Designing a minibinder for an Acetobacter single-stranded DNA-binding protein

The target is single-stranded DNA-binding protein from Acetobacter.

Target sequence: MPSVHVLTGHIGKNPEVHTFESGKQKASFSVAVNAGYMKDGEWQDETDWHDVVTFSPELIEKLTANPVKGRLVQVTGPLKPRKYTKQGESSPRTSWETIAFSRASVVFLGGKNTENDGGDNAG

Starting binder sequence: NMTPDQVAYPAFFAWMANEGESKRERVILLRDWARDVAANSTDPNLARFSQLLAEKLDKLDLDKVEKLSPQDFDFLILMILFDVKDELERELR

Backbone model:
């Protein structure tokens, strides 16, 4: 297997869900990962934003059963580059999406929302 | 043997390797990759995944595929990968 990436962070907004003509769904959300570092003796606050995409019905149900904005999560999956060039730019830009293939690809970690969460029960 | 989640990763990376090609050519290349892996893999789950993938890719209308937006093309291929993974999981139960 080439590589599978693991990221830990907080969901930025509730997932956006698109339903296609076939009835199949895509869900997408972003995860804020703390990327702070020390520079010249001063802490630098930095956040790396990671886009996550899934087409798994079980994972979409998990992500949409309750509001998840701000939840601490661990996401596992391969990265997909998305290259694009805006009109007027000479170099392509790359954005990266983590592909979450299954319900287990997103795990909600501790925090206030987990006190009343029913846990993982879709299976 | 590889798990269903794991067997999707080689196909995903094979698709990514051809990002610079036309949408039509990327489908053809992925299908040909899948046929080769189906015939030659020593991992039976990877072989079965790749056989199912090739079958689904063979059914695509490449003229319609070429007309898709880049986002709709990505969606199509990812949906196929997820569908094949789910199909394999059902077979393994």
């Amino acid at each position: 297997m080439p590589s599978v990436h693991v990221l830990t962070g907080h969901i930025g907004k509730n997932p956006e869900v698109h339903t296609f003509e076939s009835g199949k769904q895509k869900a997408s959300f972003s995860v804020a990962v703390n990327a702070g570092y020390m520079k010249d003796g001063e802490w630098q606050d930095e956040t790396d934003w990671h886009d996550v995409v899934t087409f798994s019905p079980e994972l979409i149900e998990k992500l949409t059963a309750n509001p998840v904005k701000g939840r601490l999560v661990q996401v596992t999956g391969p990265l997909k580059p998305r290259k694009y060039t805006k009109q007027g730019e000479s170099s392509p830009r790359t954005s990266w999406e983590t592909i979450a293939f299954s319900r287990a690809s997103v795990v909600f970690l501790g925090g206030k929302n987990t006190e009343n969460d029913g846990g993982d029960n879709a299976g | 043997n590889m798990t269903p989640d794991q067997v999707a990763y080689p196909a995903f990376f094979a698709w990514m390797a051809n990002e610079g090609e036309s949408k039509r050519e990327r489908v053809i290349l992925l299908r040909d990759w899948a046929r080769d892996v189906a015939a030659n893999s020593t991992d039976p789950n990877l072989a079965r995944f790749s056989q199912l993938l090739a079958e689904k890719l063979d059914k695509l209308d490449l003229d319609k595929v070429e007309k898709l937006s880049p986002q709709d093309f990505d969606f199509l291929i990812l949906m196929i990968l997820f569908d094949v993974k789910d199909e394999l999981e059902r077979e393994l139960r």

Every structure and binding outcome here is a computed prediction, not a laboratory measurement.

1. What does Q6L do in the binder's first helix? Result: The substitution is predicted to weaken binding, so the starting design remains the template (the best design so far). Neither version settles into a reliable position on the target, so contacts cannot explain the difference.

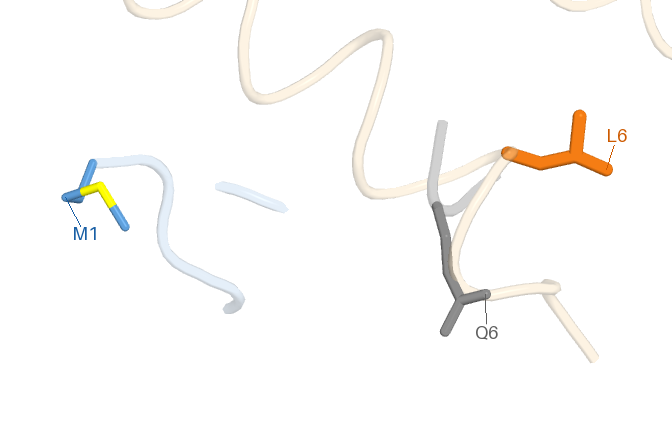
Q6L and target Met1, with the old side chain in gray, the new one in orange and the target in blue. Only one of the repeated predictions is pictured each time, with dashes for its possible hydrogen bonds; the description keeps to bonds found in a majority of the models.

2. How does K85H, in helix 5, compare with the template? Result: It is predicted to strengthen binding and is carried forward. The binder now has a credible placement, with its His85 against target Phe101 and Ser102. A compact, largely neutral ring may suit this aromatic patch better than a flexible, charged lysine.

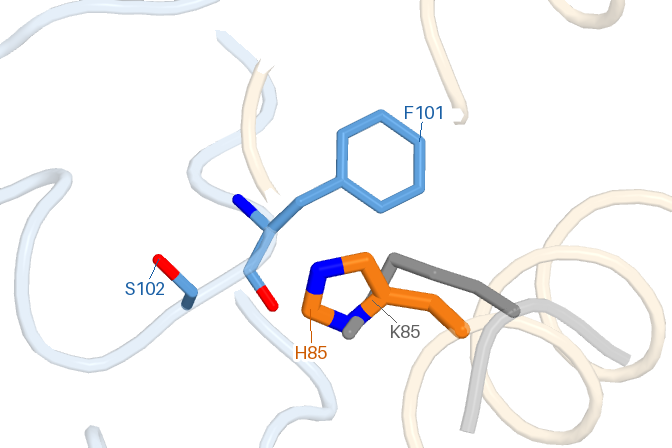
K85H with target Phe101 and Ser102.

3. What happens when Y9T, P10H and F13H enter helix 1 together? Result: They are predicted to strengthen binding greatly, and all three join the template. Binder Tyr9 touches target Val4, Pro78 and Phe101, whereas Thr9 keeps only Pro78. Binder His10 reaches target Pro2, while proline makes no lasting contact. Binder His13 retains target Pro2 and Ser3 but gives up Val4 and Pro78, and binder Leu81 leaves target Phe101. Smaller side chains and the removal of a proline may help the helix settle, but no single substitution can be credited.

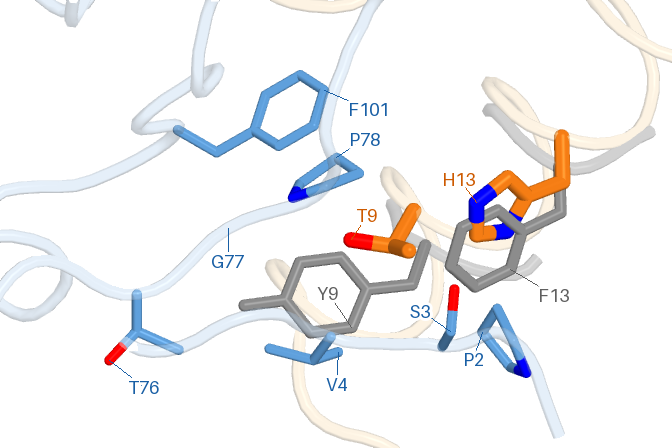
Y9T and F13H with target Pro2, Ser3, Val4, Pro78 and Phe101.

4. What follows from reversing a charge in helix 5 with D83R? Result: Binding is predicted to weaken, and the template stands. Binder Asp83 forms a salt bridge with target Lys24. Arginine puts a positive charge beside that lysine, probably turning attraction into repulsion.

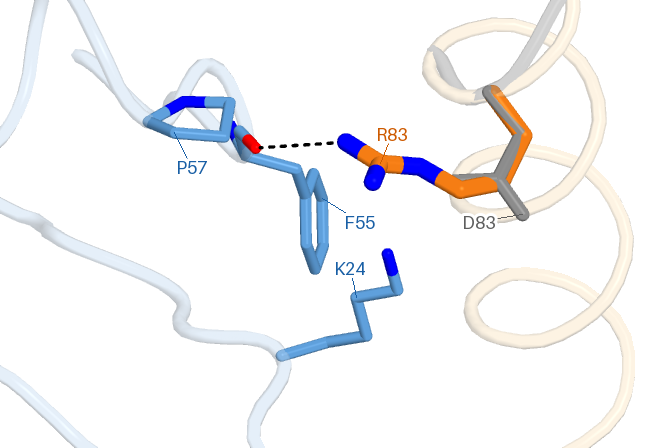
D83R with target Lys24, Phe55 and Pro57.

5. How does L78N, also in helix 5, fare? Result: This substitution is predicted to weaken binding sharply and is dropped. Binder Leu78 lies against target Phe55 and Lys80, but asparagine keeps only Phe55. Binder Trp15 and Asp74 also lose contact with target Lys80, while binder Phe12 trades target Leu79 for Phe101. Leucine's nonpolar bulk may hold this region together.

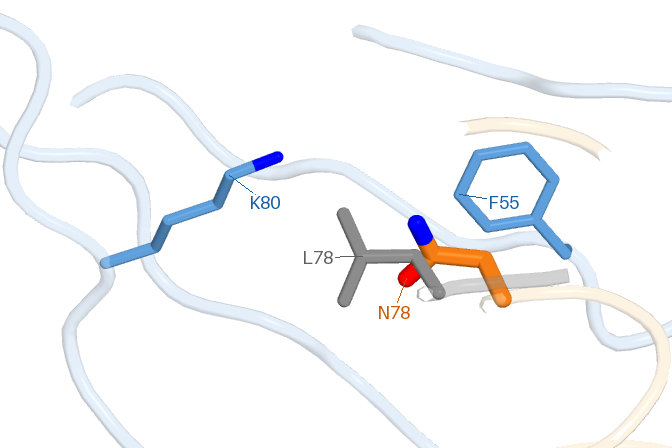
L78N with target Phe55 and Lys80.

6. What about L78E at the same position? Result: Again the substitution is predicted to weaken binding greatly, so leucine stays. Glutamate touches both target Phe55 and Lys80 and adds a salt bridge to the lysine. The contacts alone do not explain the loss, though burying a charge beside an aromatic ring may cost more than the bridge returns.

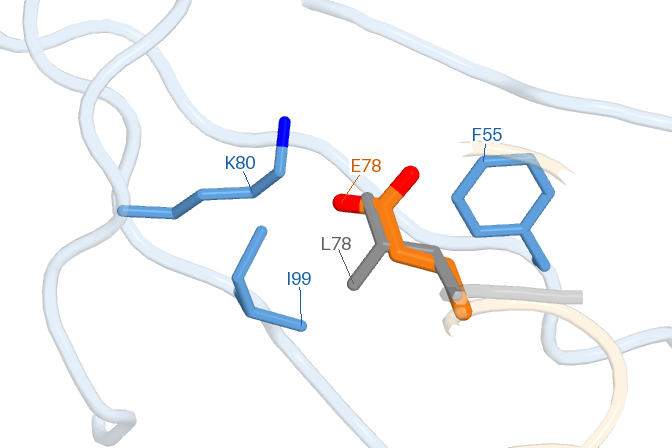
L78E with target Phe55, Lys80 and Ile99.

7. What is the combined effect of F12N in helix 1 with M79L and F82H in helix 5? Result: The set is predicted to weaken binding severely and is discarded. In the template, binder Phe12 meets target Pro78, Leu79 and Lys80, and binder Met79 meets target Lys24 and Phe55. Binder Phe82 nestles among target Thr54, Phe55, Ser56, Ile99, Ala100 and Phe101. The variant has no dependable placement at all. Losing hydrophobic rings is a plausible cause, but this round cannot separate the substitutions.

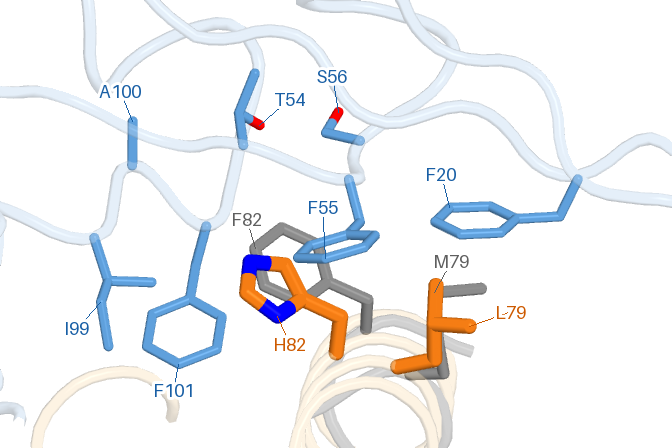
F82H and M79L with target Phe20, Phe55, Ile99 and Phe101.

8. What does adding a hydroxyl through F12Y do? Result: It is predicted to weaken binding, leaving the template unchanged. Tyrosine keeps target Pro78 and Lys80, reaches Ile99, and swaps nonpolar contact with Leu79 for a hydrogen bond to its backbone. However, target Lys80 loses its contact with binder Trp15 and its salt bridge with binder Asp74. Accommodating the hydroxyl may disturb these neighbors.

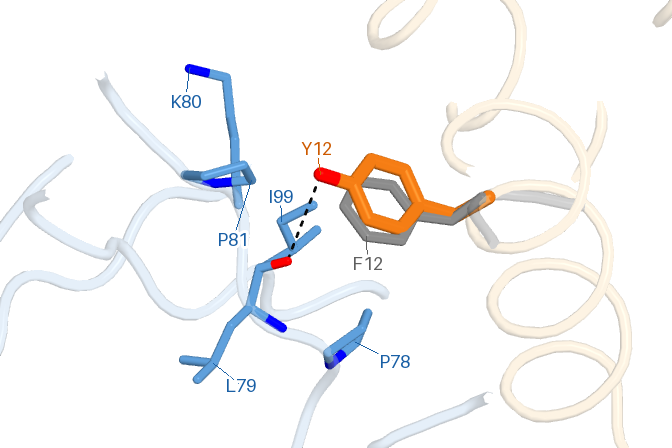
F12Y with target Pro78, Leu79, Lys80 and Ile99.

9. How does the design respond to F75D in helix 5? Result: The substitution is predicted to strengthen binding substantially and enters the template. Like phenylalanine, binder Asp75 touches target Phe20 and Phe55, but it adds a salt bridge to target Lys26. Binder Met79 also gains contact with target Phe20. The acid probably helps by pairing with the lysine while preserving the existing contacts.

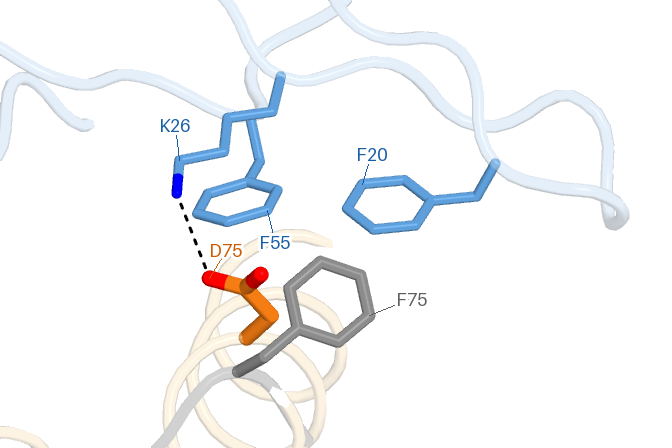
F75D with target Phe20, Lys26 and Phe55.

10. What does L78S do to this template? Result: Serine is predicted to weaken binding and is not kept. Binder Leu78 now spans target Phe55, Lys80 and Ile99, whereas serine reaches only Phe55. Binder Phe12 shifts from target Pro78 and Leu79 to Phe101, and binder Met16 gains contact with target Lys80 as binder Asp74 loses it. This site again seems to prefer leucine's nonpolar shape.

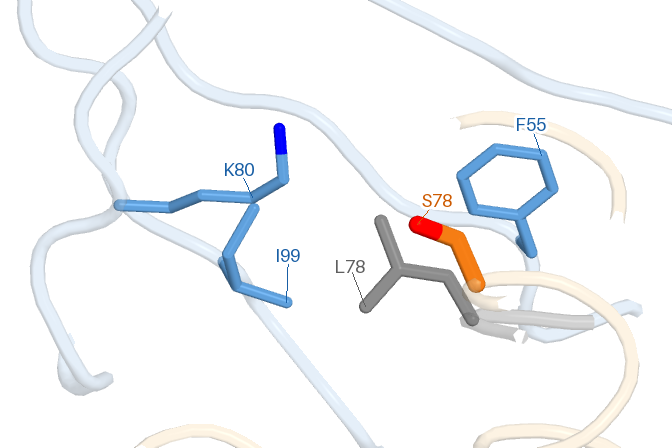
L78S with target Phe55, Lys80 and Ile99.

11. Does lengthening an acidic side chain with D83E matter? Result: Predicted binding is essentially unchanged, so aspartate stays. Glutamate preserves the salt bridge to target Lys24 and also rests against that residue. Together with round 4, this suggests that charge matters more than length here.

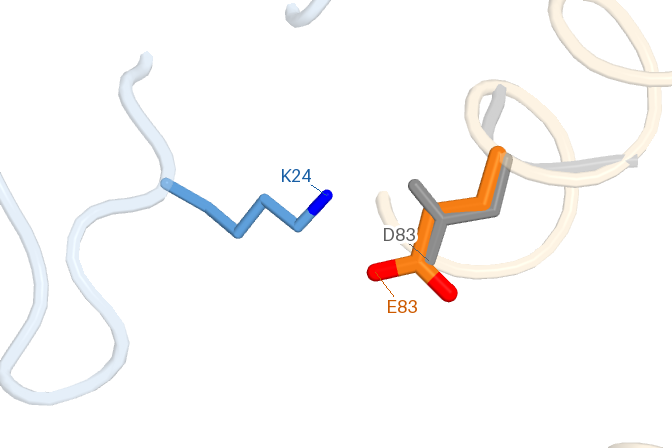
D83E with target Lys24.

12. What does D36S do in helix 2? Result: It leaves predicted binding about the same and is not adopted. Neither side chain makes lasting contact with the target, which probably explains the indifference.

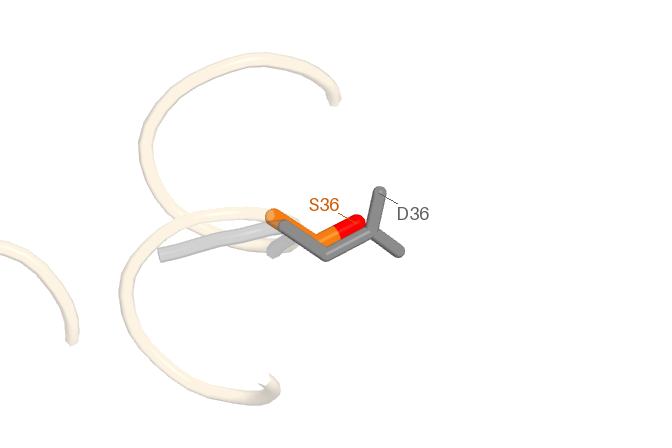
D36S, with no target residue near enough to draw.

13. What comes of combining D5H in helix 1, E19R in a loop and L78I in helix 5? Result: Together they are predicted to weaken binding greatly, and none is kept. Binder Asp5 hydrogen-bonds to target Ser102, while histidine touches target Val4 instead. Binder Glu19 grazes target Pro81 and Lys83, but arginine has no steady partner. Binder Ile78 keeps target Phe55 without Lys80 or Ile99, and binder Asp74 loses contact with target Lys80. Isoleucine's different branching may fit poorly, though any of the substitutions could contribute.

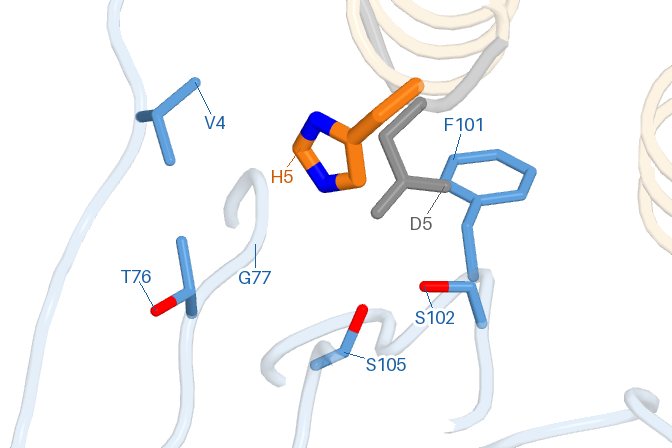
D5H with target Val4, Phe101 and Ser102.

14. How does I77M, in helix 5, compare? Result: Predicted binding hardly differs, and the template holds. Neither residue engages the target steadily. Binder Met16 gains contact with target Lys80, with no evident benefit.

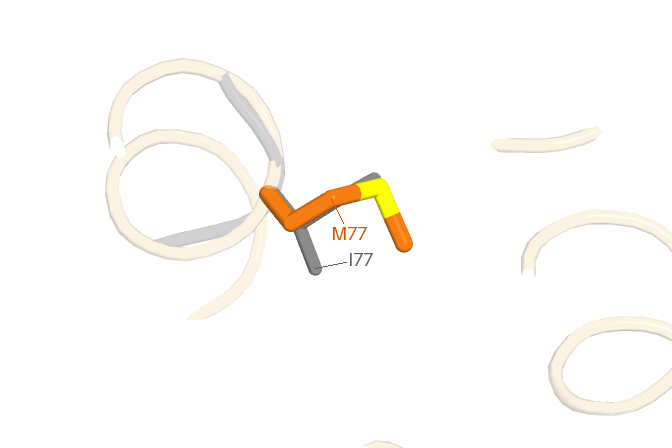
I77M, with no target residue within drawing range.

15. What does the charge reversal E89R do in helix 5? Result: It is predicted to leave binding much as it is, so glutamate remains. Binder Glu89 sits near the similarly charged target Glu58, and arginine converts that pairing into a salt bridge. The contacts do not explain why this brings no gain, although water may screen these charges.

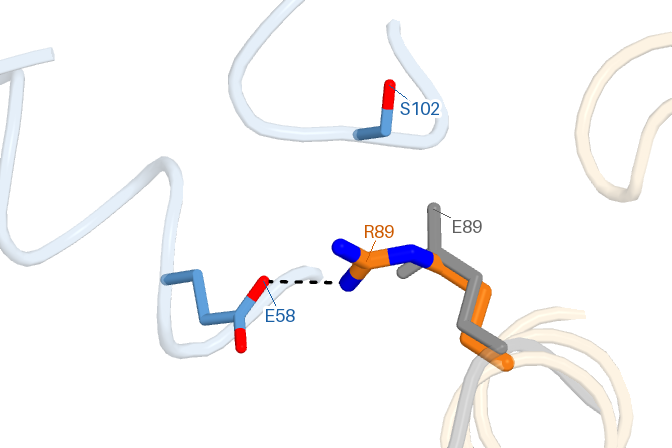
E89R with target Glu58 and Ser102.

16. What is the effect of K67A in helix 4? Result: No appreciable change in binding is predicted, and lysine stays. Neither residue has a lasting target contact, so this position appears to lie outside the interface.

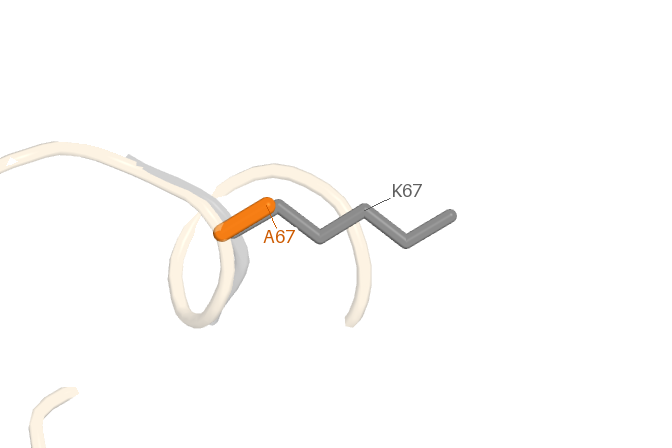
K67A, with no target residue close enough to show.

The best design overall is the template from round 9, carrying Y9T, P10H, F13H, F75D and K85H. It has a confidently modelled interface and is predicted to bind far more strongly than the starting design.

Final binder sequence: NMTPDQVATHAFHAWMANEGESKRERVILLRDWARDVAANSTDPNLARFSQLLAEKLDKLDLDKVEKLSPQDFDDLILMILFDVHDELERELR

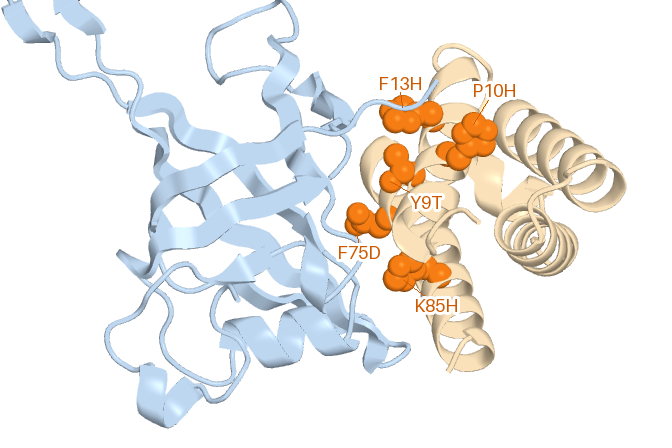
The final complex, with the target in pale blue, the binder in pale orange and side chains that differ from the start as orange spheres.

For this target, the predictions favor a hydrophobic center built from binder helices 1 and 5. Binder Phe12 covers target Pro78, Leu79, Lys80 and Ile99, binder Leu78 spans target Phe55, Lys80 and Ile99, and binder Phe82 sits between target Phe55 and Phe101. Binder Met79 adds contact with target Phe20, Lys24 and Phe55. Phenylalanine at 12 and leucine at 78 outperform their individually tested replacements, while positions 79 and 82 are varied only in combination.

Around that center, the predictions favor acids facing the target's lysines: binder Asp74 with Lys80, Asp75 with Lys26, and aspartate or glutamate at 83 with Lys24. They also favor binder His85 beside target Phe101 and Ser102 and, as a set, binder Thr9, His10 and His13 near the target's N-terminus and Pro78. They argue against a positive charge at binder position 83 and polar replacements at 12 or 78, even those that add a hydrogen bond or salt bridge.